# Reading a nanobody interface, mutation by mutation

The target is a putative endonuclease from Bacteroidota.

Target sequence: MIYSVYILYSDTSDRYYIGHTGNVEKRLYEHNNPEVQTKYTSKYLPWRIVAHIEVSQDRGEAMKLERFIKQQKSRNFIESLIANQKDIEFIEKLMSSALSKSQ

Starting nanobody sequence: EVQLVESGGGLVQAGGSLRLSCAASGSISSIYVMGWYRQAPGKQRVVVASIFSKGSTYYSNSVKGRFTISRDNAKNTVYLQMNSLKPEDTAVYYCWLRRTVSNEYWGQGTQVTVSS

Every structure and binding outcome here comes from computation, not measurement.

## The CDR2 side of the interface

Binder Ser50 (numbered sequentially along the chain) only grazes Ala83 on a target helix. What impact does S50E have on binding strength?

Result: Predicted binding strength falls sharply, and the variant has no reliable placement. A longer, charged side chain probably fits poorly beside alanine's methyl group.

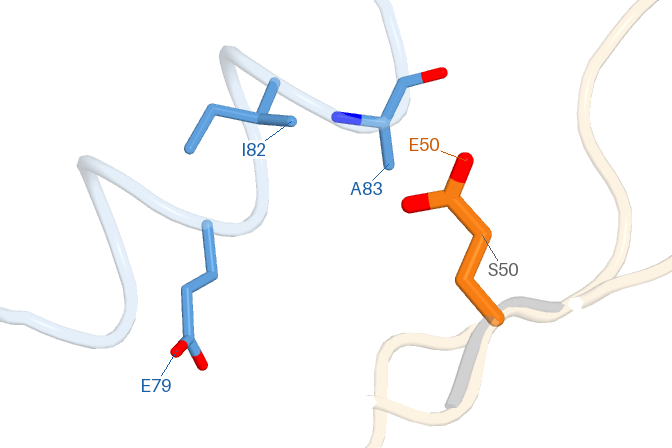
S50E overlaid on the earlier pose, with the old side chain gray, the new one orange, and target Glu79, Ile82 and Ala83 blue. Here and below, any dashes link polar atoms that lie close in one sampled model; some don't hold up in repeat predictions, and the text doesn't count them.

Binder Phe52 rests against target Glu79 and Ile82. How does F52R affect affinity?

Result: Predicted affinity drops steeply, and no convincing complex forms. Arginine could in principle pair with Glu79, but nonpolar packing seems to matter more here.

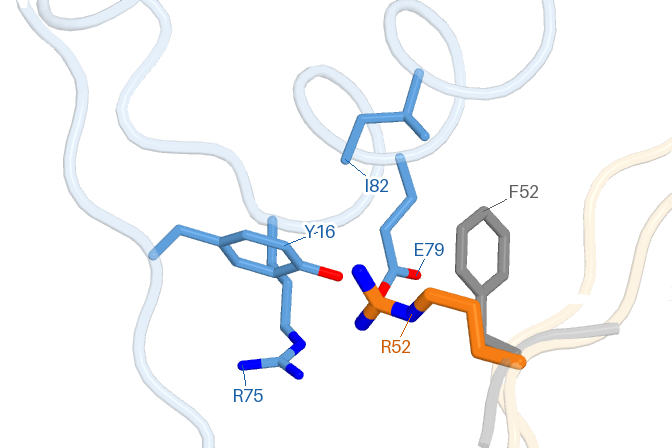
F52R overlaid on the earlier pose, near target Tyr16, Arg75, Glu79 and Ile82.

Binder Tyr58 covers target Ser80, Ala83 and Asn84, hydrogen-bonding to the last. Binder Arg98 sits near target Lys86, and binder Val101 lies along the target strand from Ile49 to His52. Do Y58G, R98Y and V101I together make the binder stickier?

Result: No, it is predicted to be less sticky, and its position is uncertain. Losing the Tyr58 ring is a plausible cost, but the three effects cannot be separated.

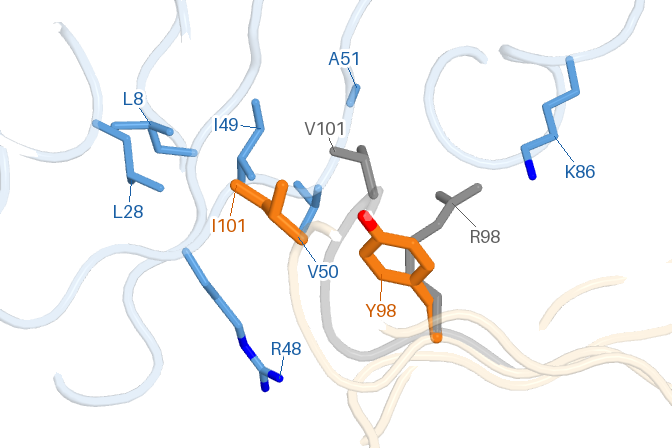
V101I and R98Y overlaid on the earlier pose, near target Arg48 to Ala51 and Lys86.

## Where CDR1 meets CDR2

Binder Ile31 brushes target Arg48. Is the I31R variant stronger or weaker than the running best, still the starting design?

Result: Much weaker in the prediction, with no dependable binding geometry. Repulsion between the two arginines may contribute.

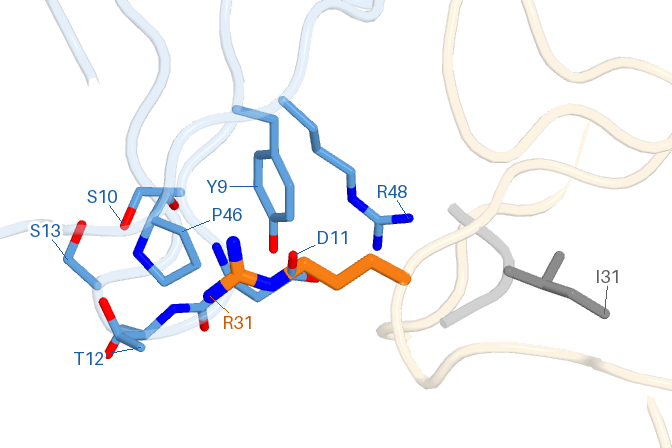
I31R overlaid on the earlier pose, near target Tyr9, Asp11 and Arg48.

Binder Ser53 makes slight contact with target Tyr9. How does the S53T variant stack up against the running best?

Result: Behind it on predicted binding, and without a settled orientation. Threonine's branch close to the backbone may be awkward in this loop.

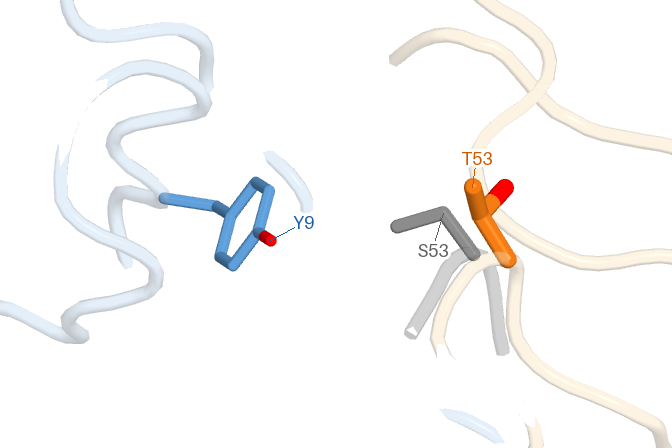
S53T beside target Tyr9.

Binder Val33 has no consistent contact with the target. What does V33I do to binding strength?

Result: Predicted binding strength increases, and this variant becomes the running best. Ile33 reaches target Ala83. Binder Tyr37 also gains packing and a hydrogen bond to the backbone at target Lys86, while binder Arg98 bonds to target Gln85. The added carbon probably fills a small gap and helps the surrounding surfaces settle.

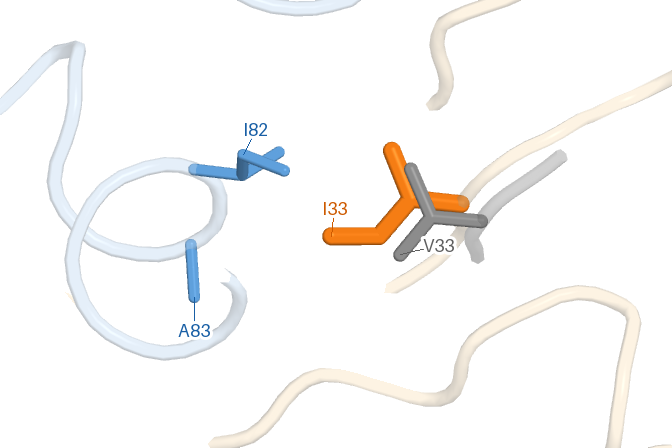
V33I beside target Ile82 and Ala83.

## Along the target's strands

Binder Thr100 leans on target Arg48. What is the effect of T100P on affinity?

Result: Computed affinity decreases. Pro100 only skims target Arg48 and Ile49, and binder Val101 trades its packing against target Ile49 and His52 for Leu28. Proline's constrained backbone probably shifts CDR3 along the strand.

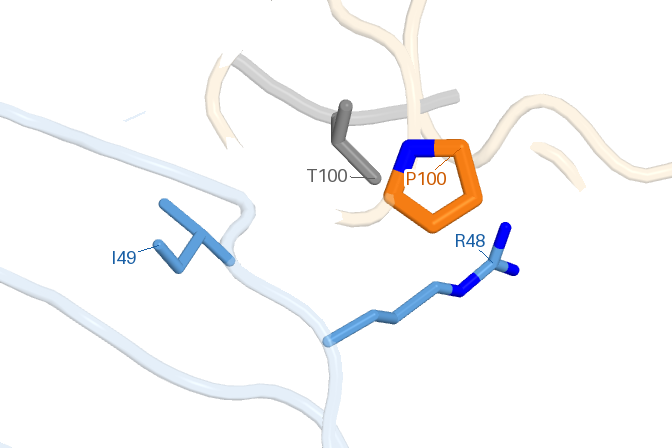
T100P beside target Arg48 and Ile49.

Binder Val101 nestles against target Ile49, Val50, Ala51 and His52, with a hydrogen bond joining its backbone to that of Ile49. Does V101L make the binder stickier?

Result: No, it is predicted to be far less sticky, with no trustworthy pose. Valine is compact and favors an extended backbone, so it may suit strand pairing better than leucine.

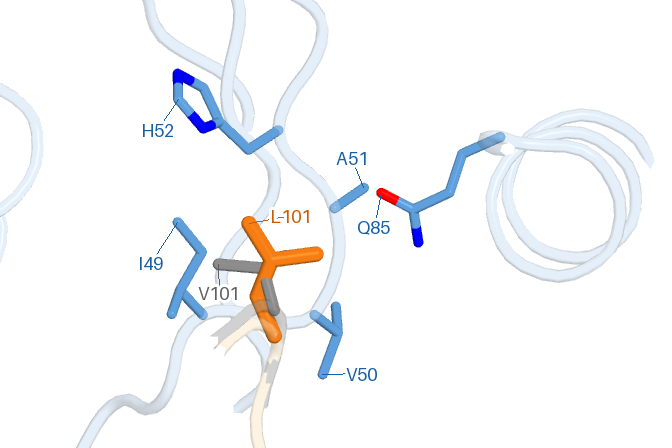
V101L with target Ile49 to His52 and Gln85.

Binder Tyr32 sits among target Tyr9, Tyr16, Val50 and Ile82 and hydrogen-bonds to Tyr16. Is the Y32K variant a stronger or weaker binder than the running best?

Result: Far weaker, as modelled, and its placement is unresolved. Lysine puts a charge into a largely nonpolar patch and probably cannot replace the ring's broad contact.

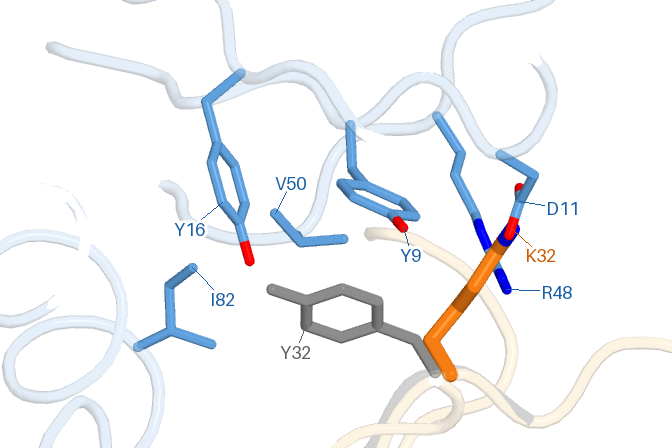
Y32K overlaid on the earlier pose, among target Tyr9, Tyr16, Val50 and Ile82.

## Beside target Glu79

Binder Ser56 hydrogen-bonds to target Glu79. Where does the S56G variant stand against the running best?

Result: Behind it on computed binding. Gly56 keeps no lasting target contact, suggesting that the hydroxyl's bond is useful.

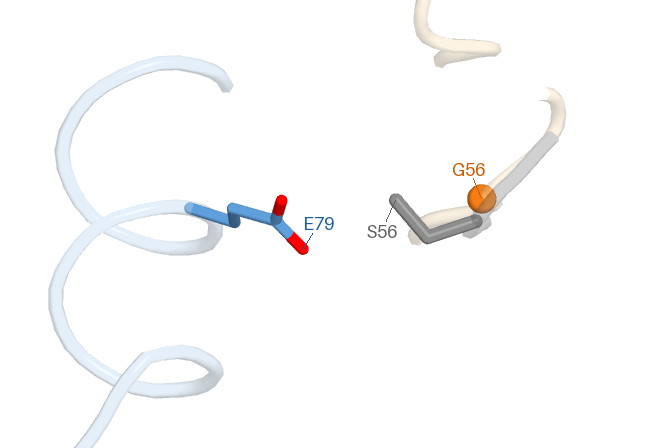
S56G beside target Glu79.

S56L replaces that same binder serine, the partner of target Glu79, with leucine. What happens to binding strength?

Result: Predicted binding strength decreases greatly, and no clear pose emerges. Like glycine, leucine lacks the hydroxyl, and its nonpolar bulk beside a charged group may explain the larger loss.

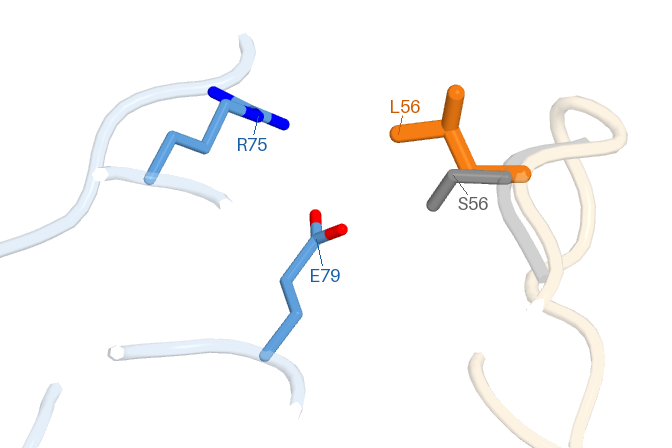
S56L overlaid on the earlier pose, near target Arg75 and Glu79.

## Between the strands and the helix

Binder Ser53 lightly touches target Tyr9. Binder Arg98 hydrogen-bonds to target Gln85 and the Val50 backbone, but lies near the similarly charged Lys86. The backbone of binder Arg99 bonds to target Arg48. How do S53K, R98Q and R99N together affect affinity?

Result: Predicted affinity increases, and all three mutations join the running best. Lys53 forms a salt bridge with target Asp11, though it also approaches the positive Arg48. Gln98 and Asn99 preserve their predecessors' hydrogen bonds. The new bridge and reduced repulsion at Lys86 may both help, but no single mutation can be credited.

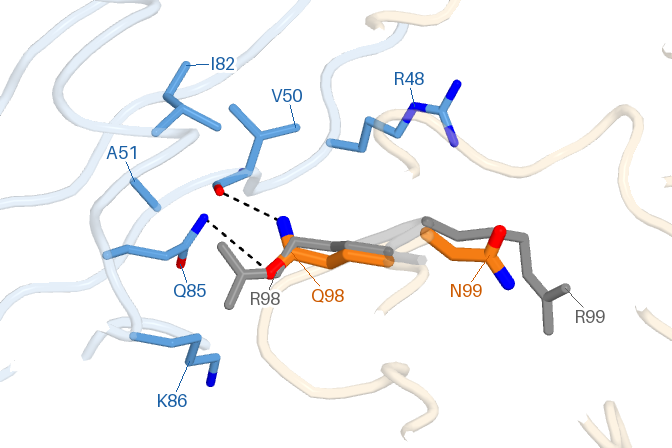
R98Q and R99N with target Arg48, Val50, Gln85 and Lys86.

Binder Ile33 now contacts target Ile82 and Ala83, binder Phe52 meets target Glu79 and Ile82, and binder Gln98 bonds to target Val50 and Gln85. Do I33L, F52M and Q98A make the binder stickier?

Result: No, it is expected to be much less sticky. Leu33 keeps only Ile82, Met52 just grazes target Tyr16, and Ala98 has no stable partner. Binder Tyr32 also loses Tyr16, and binder Ser30 loses its backbone bond to target Arg48. The combination appears to loosen the fit beyond the mutated sites.

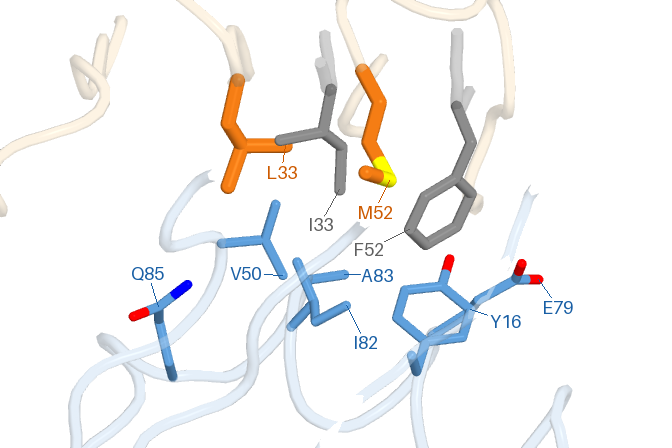
F52M and I33L with target Tyr16, Glu79, Ile82 and Ala83.

Binder Gln98 in the running best still bonds to target Gln85 and the Val50 backbone. Is the Q98L variant stronger or weaker?

Result: Stronger by prediction, so it becomes the running best. Leu98 gives up both hydrogen bonds and presses against Val50, while binder Trp96 gains contact with target Ala83. Polar groups pay a price for leaving water, so hydrophobic packing may be worth more here than those bonds.

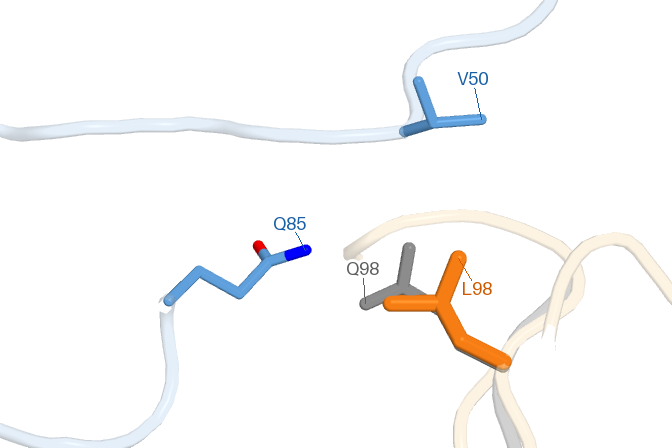
Q98L with target Val50 and Gln85.

Binder Trp96 spans target Ala83, Gln85 and Lys86. How does the W96L variant compare with the running best?

Result: Far behind on predicted binding. Leu96 makes no steady target contact. Binder Tyr37 loses its bond to the target's Lys86 backbone and its contact with Asp87, and binder Ser30 loses a bond to target Arg48. Leucine is probably too small to cover the end of the helix as tryptophan does.

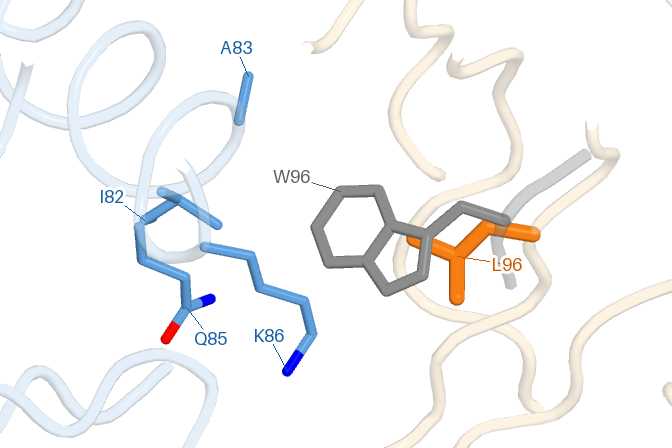
W96L with target Ile82, Ala83, Gln85 and Lys86.

## The CDR1 and CDR2 contacts

Binder Ser30 hydrogen-bonds to target Arg48 through both backbone and side chain. What impact does S30Q have on binding strength?

Result: Predicted binding strength is essentially unaffected, and the running best keeps serine. Gln30 retains only the backbone bond, suggesting that the side-chain bond adds little.

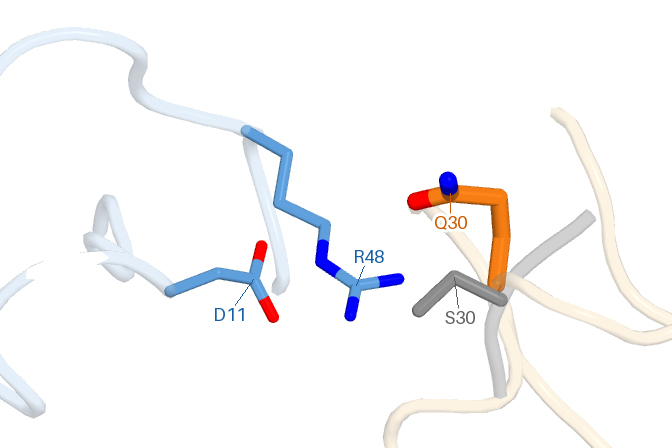
S30Q near target Asp11 and Arg48.

Binder Tyr32 still touches target Tyr9, Tyr16, Val50 and Ile82, with its hydrogen bond to Tyr16. How does Y32N affect affinity?

Result: Modelled affinity decreases. Asn32 touches only Val50. Binder Ile33 gains target Ile82, and binder Asn99 gains a bond to target Arg48 as binder Ser30 loses one. As with lysine, the missing ring is the likely cost.

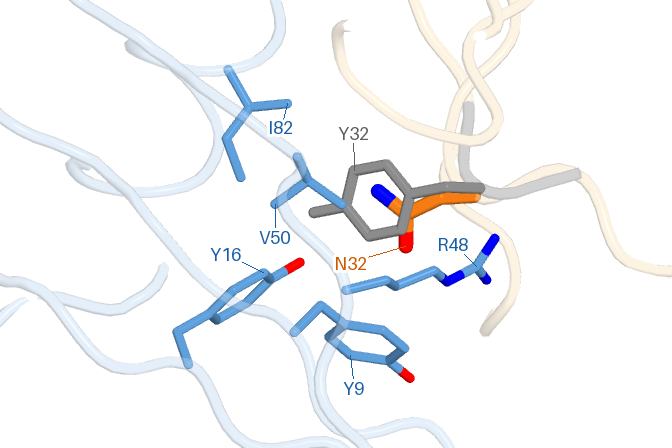
Y32N among target Tyr9, Tyr16, Arg48, Val50 and Ile82.

Binder Phe52 lies against target Glu79 and Ile82, and F52Y adds a hydroxyl to its ring. Does this make the binder stickier?

Result: No, far less sticky in the prediction. Tyr52 has no persistent target contact, and binder Gln44, Ser56 and Trp96 lose their respective contacts with target Glu89, Glu79 and Ala83. There may be no room for the hydroxyl in the original arrangement.

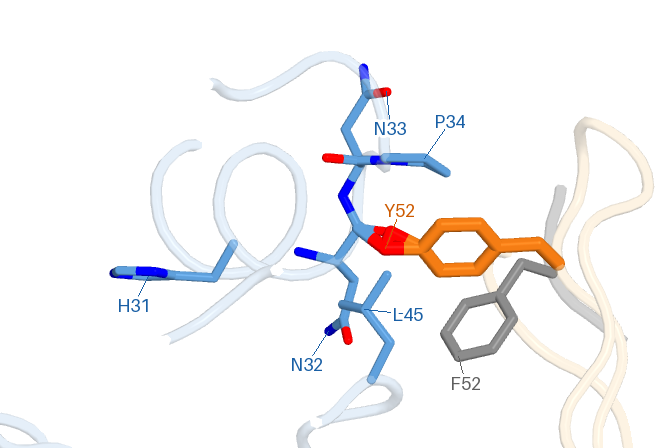
F52Y with the earlier binder overlaid on the variant's pose, near target His31 to Pro34 and Leu45.

F52L swaps the same binder ring, resting on target Glu79 and Ile82, for leucine. How does this variant stack up against the running best?

Result: Behind it on predicted binding. Leu52 keeps Glu79 but loses Ile82. Binder Val46 gains target Asp87, while binder Arg45 and Ser56 lose their bonds to target Lys86 and Glu79, respectively. Nonpolar character alone seems insufficient without phenylalanine's shape.

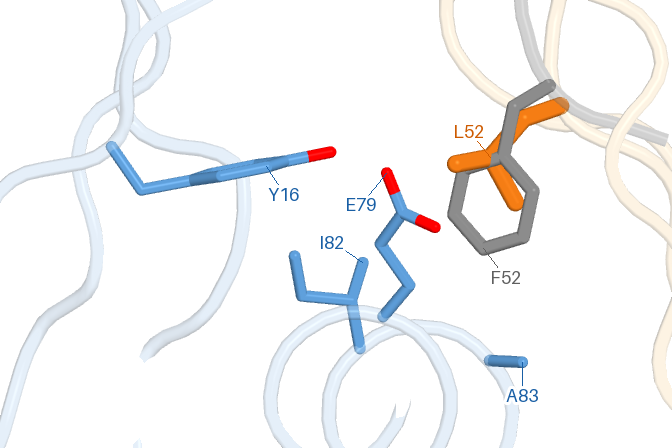
F52L with target Tyr16, Glu79, Ile82 and Ala83.

## The interface as a whole

The best design overall carries V33I, S53K, R98L and R99N. It is predicted to bind far better than the start, with a confidently modelled interface.

Final sequence: EVQLVESGGGLVQAGGSLRLSCAASGSISSIYIMGWYRQAPGKQRVVVASIFKKGSTYYSNSVKGRFTISRDNAKNTVYLQMNSLKPEDTAVYYCWLLNTVSNEYWGQGTQVTVSS

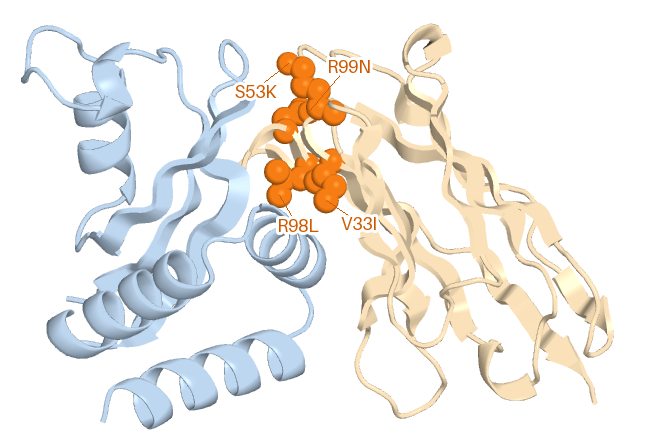
The final complex, with the target pale blue, the binder pale orange, and side chains that differ from the start as orange spheres.

What does this target want from a binder? The predictions favor three binder aromatics: Tyr32 where the target's strands meet Ile82, Phe52 against the helix, and Trp96 at the helix's end. They also favor aliphatic packing, with binder Ile33 on target Ala83 and binder Leu98 on target Val50.

Along the target's Arg48 to His52 strand, they favor binder Thr100 and Val101, with backbone hydrogen bonds from binder positions 30, 99 and 101. Position 30 accepts serine or glutamine, whereas position 56 prefers serine's small hydroxyl for target Glu79. Binder Lys53 offers a salt bridge to target Asp11, though it and Asn99 are supported only as part of a combination.

On the binder, the predictions argue against glutamate at 50, arginine at 31, threonine at 53, proline at 100, and glycine or leucine at 56. They also disfavor every tested replacement of the three aromatics, and they warn that mutations as conservative as F52Y or V101L can carry a large cost.